# Swapping residues in a nanobody against an Alicyclobacillus sigma factor

The surface this nanobody covers is a mostly helical face of an RNA polymerase sigma factor from Alicyclobacillus, where nonpolar side chains lie among charged ones and a short loop runs alongside. The target sequence may represent just one domain of the protein. All structures and binding outcomes here are computed, and none has been checked by experiment.

Target: MDISMDAATATEHLFEQYKHEVYRYARYALGSSSEAEDVVQEVFIKVLRNWERFRGDSSPKTWLWTIVRSCIADRGRKRKRQRVEVEMNDNLDGYGSYHDTGTLEMEDSLRRLPQAHREVIVLRILQDWSVADTAQILDWSESKVKTTLHRAVTTLRKQMEDEEGRGSVHGLREH

Starting nanobody: QVQLQESGGGLVQPGGSLRLSCAASGTDSPIEFMGWYRQAPGKERELVASISDVGFTLYAESVEGRFTISRDNVKNTLYLQMNSLKPEDTAMYYCRDVETDSWGQGTQVTVSS

Here is the predicted structure of the unmutated complex.
Amino acid sequence: MDISMDAATATEHLFEQYKHEVYRYARYALGSSSEAEDVVQEVFIKVLRNWERFRGDSSPKTWLWTIVRSCIADRGRKRKRQRVEVEMNDNLDGYGSYHDTGTLEMEDSLRRLPQAHREVIVLRILQDWSVADTAQILDWSESKVKTTLHRAVTTLRKQMEDEEGRGSVHGLREH
Amino acid sequence: QVQLQESGGGLVQPGGSLRLSCAASGTDSPIEFMGWYRQAPGKERELVASISDVGFTLYAESVEGRFTISRDNVKNTLYLQMNSLKPEDTAMYYCRDVETDSWGQGTQVTVSS
């Protein structure tokens, strides 16, 4: 991608290339399909507004993800201040609340983690970012990235073990 | 230094099945997290599935219900059972040790009529 493109052309290029990946990251991080759609829109508005300030110090993809993370952090702060509780009806599509069985259990377990734990799992595992790039995106040290991922996985594993025990799930698991 | 070697790729028809294997060497302890990733020409590499040393799994939505990841901690070997293969599953498939960010060289899967 040529960083000398004008902002409109660069924004269109990044949108067409990354819109689905940005949506998936936001969906996992926020646990809501509707909020993830809003984040995609906010991200690419910010790309358009800030492209001319991009110096090429990192790849355009890495720079894009710093904007994605910023939008998600802003939304997390708004949720905390507003204490918005979504009024559920039977068909509410909150993150992982009603999908097929396999998808529901994994997405629901991720939703129960602190947002930082969800984000590091998505970046390091789902999207295979390196430790160095993840540190840049989250504005963490590399040591914090490694430690937090370990803790996030341990917490998630424990949550899934507790759910299996409480749910009396005993069926044969194919391995 | 962990070394990873994939095998089991090939040419299959739509609807067919393949089983990929990844042998890990260079360590005596179980690798904490391993995963399968794939990259089609001109596309970004993406997660297919990952599994921890205690069996916790994550799957990409595009493969859920069709692919099954598993591992043998004694052999330090990772597997991917791929059923109901589609042309869009055509890619180079890579094995990864997540913690060390070590990658195998890949095995080609081609799904075409």

Numbering is sequential along each chain and follows no antibody scheme. At the start, the binder's CDR1 and CDR2 reach the target helix carrying Val153, Leu156, Arg157 and Met160, while CDR3 and the framework meet the target's stretch from Arg124 to Asp128. Each mutant is built on and compared with the incumbent, the best design up to that point.

## L58E, Y59M and V98W

In CDR2, the binder's Leu58 rests against the target's Met106 and Ile125, and its Tyr59 grazes Met106. In CDR3, Val98 makes a backbone hydrogen bond to the target's Arg124. Should the binder carry all three swaps, its predicted affinity falls sharply.

The mutant has no reliable docked position, so there are no new contacts to read. A carboxylate against nonpolar residues could be costly, as could a bulky indole beside that hydrogen bond, but the effects can't be separated. The starting design stays.

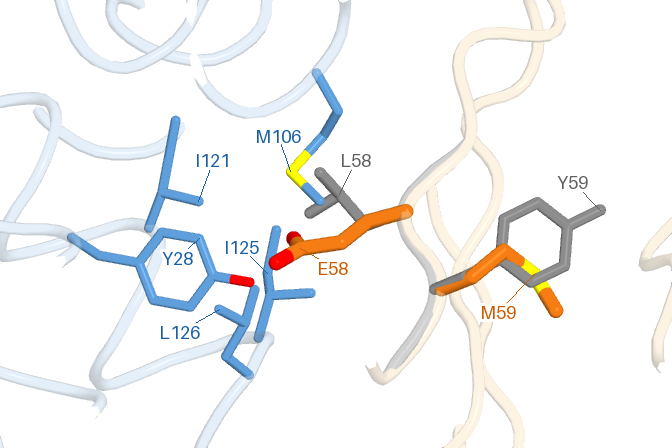
L58E and Y59M laid onto the earlier pose near the target's Met106, Ile125 and Leu126, with old side chains gray, new ones orange and target residues blue. Here and below, any dashes link polar atoms that lie close in one sampled model; the discussion ignores those that don't recur across predictions.

## R96S

The binder's Arg96, in CDR3, hydrogen bonds to the backbone of the target's Arg124 and lies against Asp128, though it also sits close to Arg124's like charge. For the R96S mutant, the computed result is a large loss of binding relative to the incumbent.

No convincing complex forms. Serine is probably too short to reach that backbone, and relieving the charge repulsion seems to be poor compensation.

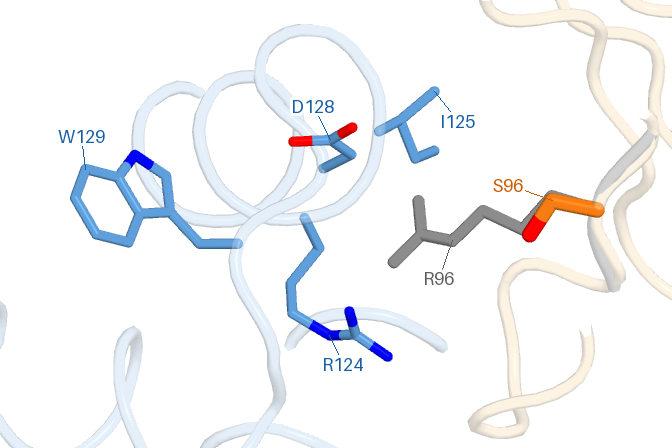
R96S overlaid on the earlier pose, with the target's Arg124, Ile125, Asp128 and Trp129.

## D101N

Asp101 of the binder's CDR3 only brushes the target's Ser130. Following D101N, predicted binding is reduced.

The mutant can't be placed with confidence. Asparagine keeps the shape and drops the charge, and so faint a contact doesn't explain the loss. The incumbent keeps its aspartate.

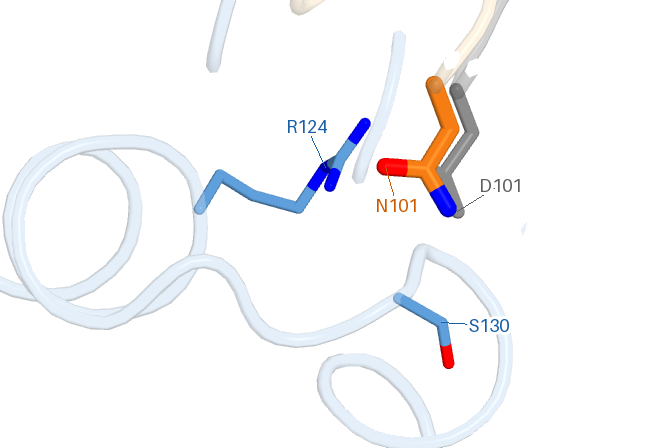
D101N beside the target's Arg124 and Ser130.

## F33E

The binder's Phe33, in CDR1, leans on the target's Val153. With glutamate there, affinity is expected to drop steeply.

Docking becomes uncertain. The likely problem is that a charged group has to shed water to sit against valine, which offers it no polar partner in return.

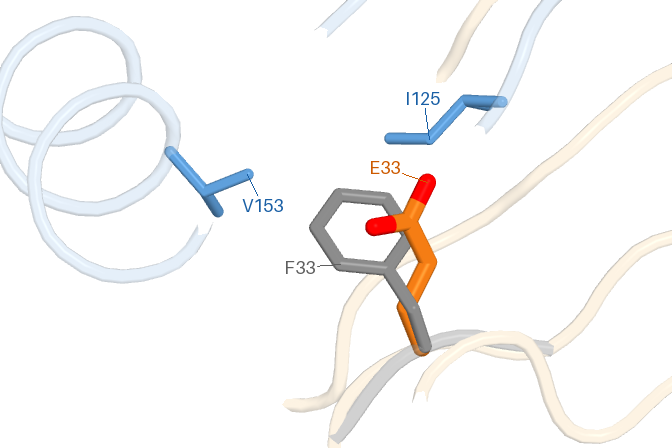
F33E superposed on the earlier pose near the target's Ile125 and Val153.

## V98E

The binder's Val98 bonds to the target's Arg124 through its backbone. When V98E is modelled, binding comes out far below the incumbent's.

There is no dependable pose. Glutamate near an arginine sounds attractive, but the target's Ile125 and Leu149 are also close. A compact nonpolar side chain may suit that spot better and help hold the backbone in place.

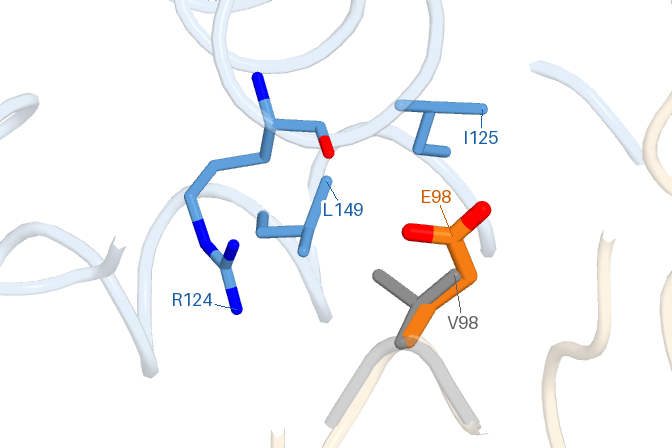
V98E laid onto the earlier pose, with the target's Arg124, Ile125 and Leu149.

## R96Q

This swap puts a neutral amide in place of the binder's Arg96, which meets the target's Arg124 backbone and Asp128. After R96Q, computed binding is greatly weakened.

The mutant finds no settled position. Glutamine is longer than serine and can donate hydrogen bonds, yet it fails too. That suggests the site needs arginine's full reach, its positive charge near the target's Asp128, or both.

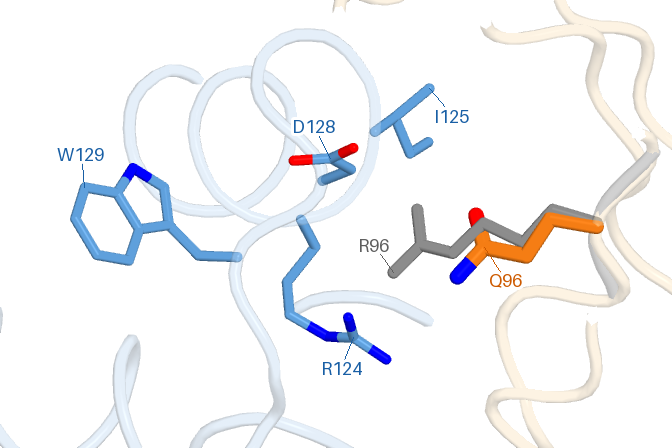
R96Q overlaid on the earlier pose among the target's Arg124, Ile125, Asp128 and Trp129.

## S50R, R96Y and D101T

The binder's Ser50, in CDR2, skims the target's Ile125, and its Asp101 skims Ser130. Its Arg96 engages the target's Arg124 and Asp128. Should the binder take these three swaps, its modelled affinity falls a long way.

No trustworthy complex emerges. Losing Arg96 could be enough, given the single swaps there, so this says little about the other two positions.

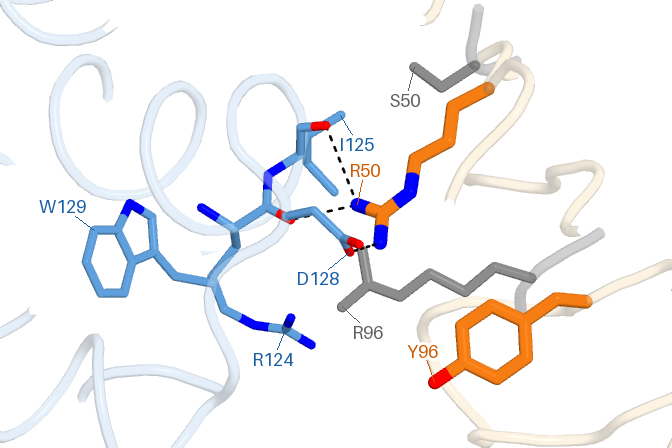
S50R and R96Y with the target's Arg124, Ile125, Asp128 and Trp129.

## D101K

Here the charge is reversed at the binder's Asp101, which has only a glancing contact with the target's Ser130. The prediction for D101K is a heavy loss against the incumbent.

Its placement is unreliable. A long, positive side chain might be repelled by the target's nearby Arg124, or might disturb CDR3 itself, but the contacts don't settle it.

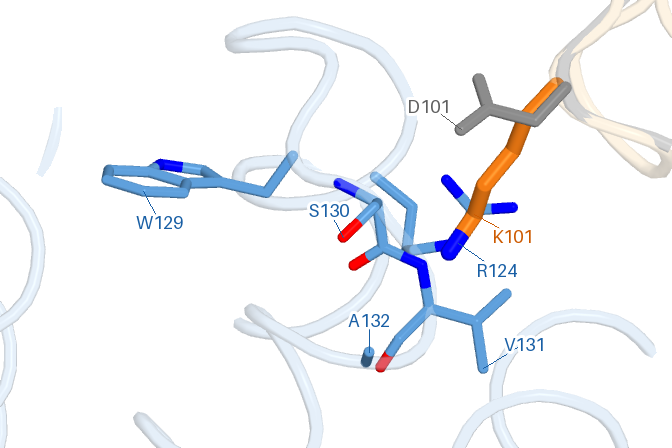
D101K superposed on the earlier pose near the target's Arg124, Trp129 and Ser130.

## E32F, Y59R and D101K

The binder's Glu32, in CDR1, hydrogen bonds to the target's His150, while its Tyr59 and Asp101 lightly touch the target's Met106 and Ser130, respectively. Following these swaps, predicted binding is much reduced.

The mutant doesn't dock convincingly. Phenylalanine can't keep the hydrogen bond, but D101K already does badly alone, so neither of its companions can be judged. The starting design remains the incumbent.

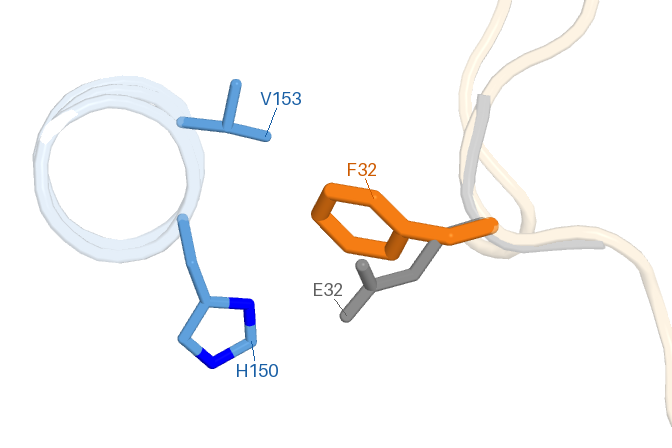
E32F laid onto the earlier pose beside the target's His150 and Val153.

## F33W

The binder's Phe33 sits against the target's Val153, and this swap enlarges its ring. Should the binder carry F33W, its predicted affinity rises.

Trp33 keeps Val153 and also reaches the target's Ile125, Leu149 and Leu156, while the binder's Val98 now nestles against Ile125. The indole appears to fill a nonpolar hollow that phenylalanine only partly occupies, which also fits glutamate's failure here. This mutant becomes the incumbent.

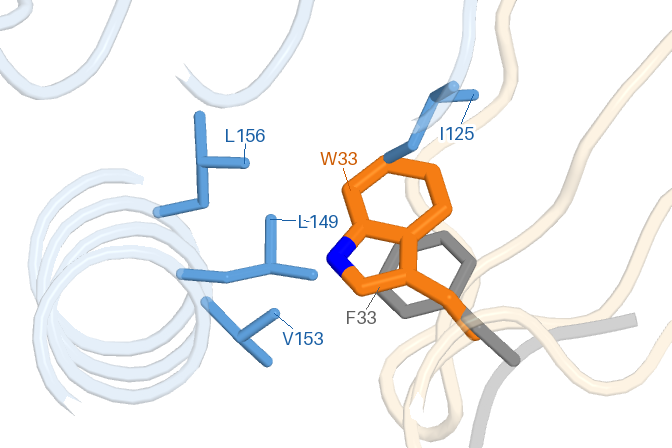
F33W among the target's Ile125, Leu149, Val153 and Leu156.

## V54F

The binder's Val54, in CDR2, lies against the target's Arg157. For V54F, the modelled result is a gain in binding over the incumbent.

Phe54 spreads across the target's Val153, Leu156, Arg157 and Met160. Farther off, the binder's Glu44 picks up contact with the target's Tyr18. The ring probably helps by covering nonpolar helix surface beyond valine's reach. V54F is carried forward alongside F33W.

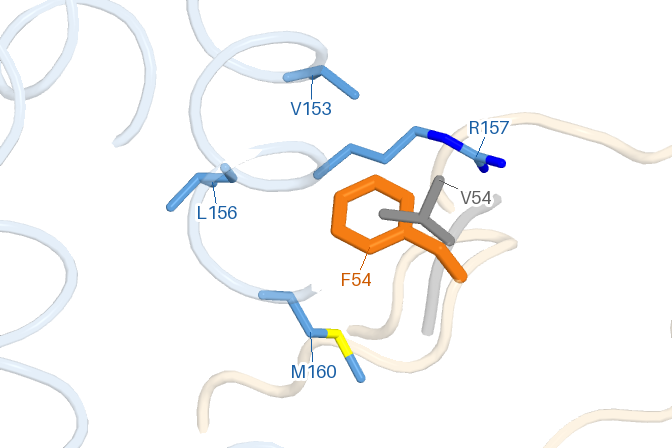
V54F with the target's Val153, Leu156, Arg157 and Met160.

## G55V

Next door, the binder's Gly55 makes marginal contact with the target's Met160. Following G55V, computed binding is severely reduced.

Val55 does press against Met160, but the binder shifts. Its Glu44 loses both its hydrogen bond and packing with the target's Tyr18, along with its salt bridge to Lys61. The added bulk may lever the binder out of position, or the loop may need glycine's backbone freedom. Gly55 stays.

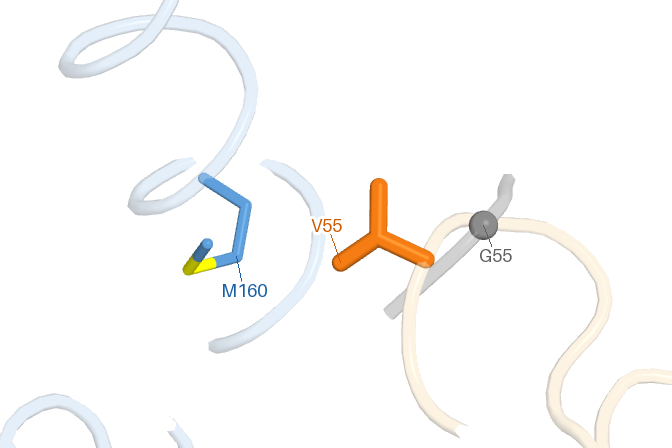
G55V next to the target's Met160.

## T57K

Thr57 of the binder's CDR2 just grazes the target's Met106. With lysine in its place, affinity is expected to hold about steady.

Lys57 has no lasting partner on the target. It presumably points into solvent, where a charge costs little and earns little. The incumbent is unchanged.

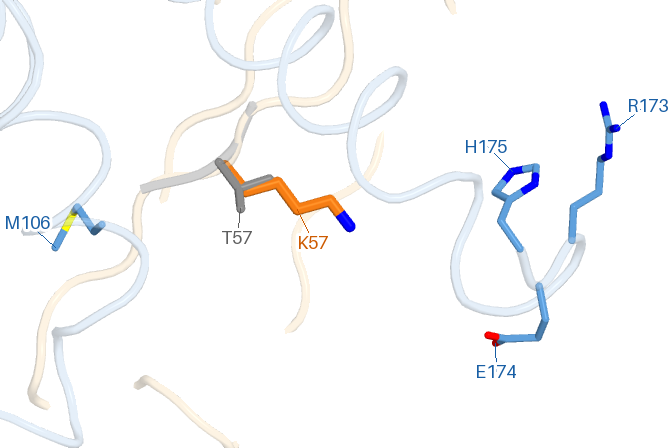
T57K with the target's Met106, Arg173, Glu174 and His175.

## S52T, T100S and D101N

Neither Ser52 in the binder's CDR2 nor Thr100 in its CDR3 touches the target consistently, and its Asp101 now brushes the target's Arg124 and Ser130. For the three swaps together, the predicted result is better binding than the incumbent's.

Thr52 and Ser100 still make no regular contact, and Asn101 keeps the same faint ones. Elsewhere, the binder's Trp33 gains the target's Ile121 and firms up against Leu149, while its Glu44 and Leu58 lose packing with the target's Tyr18 and Leu126, respectively.

Subtle reshaping of the loops may seat the tryptophan better, but no single swap can take the credit. D101N alone hurts the starting design, so its effect may depend on context. All three are carried forward.

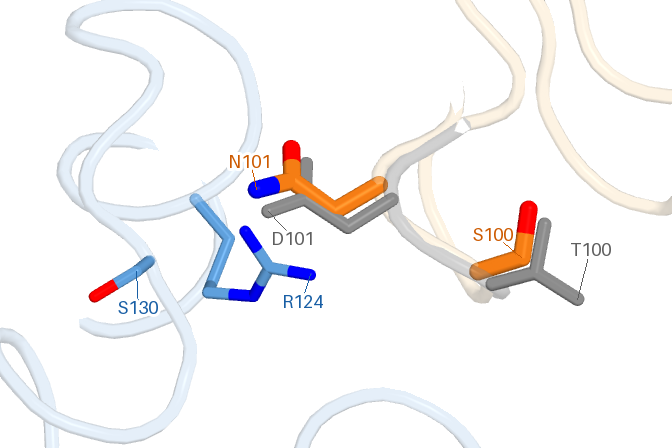
D101N and T100S near the target's Arg124 and Ser130.

## S29I, F54R and V98L

The binder's Ser29, in CDR1, has no stable target contact. Its Phe54 covers the target's Val153, Leu156, Arg157 and Met160, and its Val98 bonds to Arg124 through the backbone and touches Ile125. After these swaps, modelled binding is far weaker.

No credible pose remains. Arginine at position 54 is a natural suspect, since it trades the ring for a positive charge beside the target's Arg157, but the other swaps may contribute. None is kept.

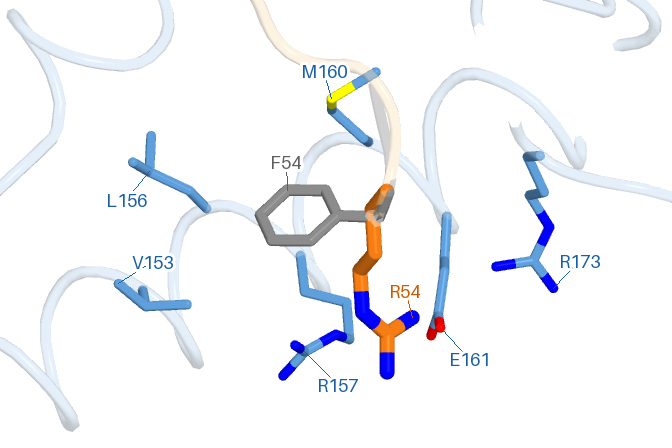
F54R overlaid on the earlier pose, with the target's Val153, Leu156, Arg157 and Met160.

## The resulting design

The best design overall carries F33W, S52T, V54F, T100S and D101N. Its interface is modelled with confidence, and its predicted binding is far better than that of the start.

Final nanobody: QVQLQESGGGLVQPGGSLRLSCAASGTDSPIEWMGWYRQAPGKERELVASITDFGFTLYAESVEGRFTISRDNVKNTLYLQMNSLKPEDTAMYYCRDVESNSWGQGTQVTVSS

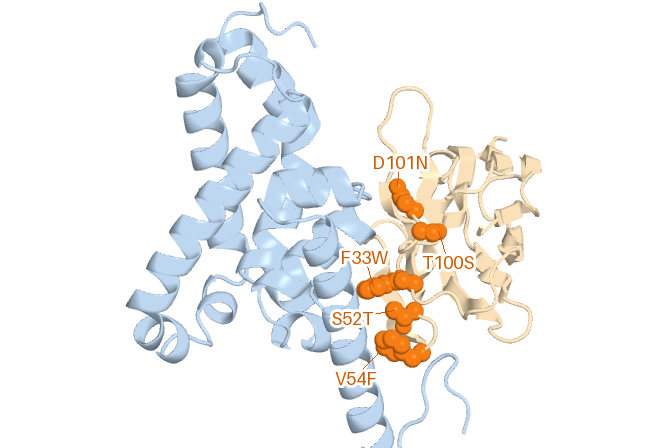
The whole final complex, with the target pale blue, the binder pale orange and the side chains that differ from the start as orange spheres.

## What this target wants from a binder

The predictions favor large aromatic side chains over the target's nonpolar patch. Tryptophan at binder position 33 spans the target's Ile121, Ile125, Leu149, Val153 and Leu156, and phenylalanine at 54 covers the helix from Val153 to Met160. The binder's Phe56 and Leu58 extend that cover to the target's Leu110.

Beside this patch, they favor keeping the binder's Arg96 and compact Val98, both hydrogen bonded to the target's Arg124. The modelled interface also includes the binder's Tyr37 bonding to the target's Ile125 backbone, and salt bridges from the binder's Arg45, Glu44 and Asp53 to the target's Asp128, Lys61 and Arg157, respectively. No swap tests those residues directly.

The predictions disfavor glutamate at binder positions 33 and 98, replacing Arg96, lysine at 101 and valine in place of Gly55, while position 57 tolerates lysine. Extra bulk seems to pay where it fills nonpolar space and leaves the binder's other contacts in place.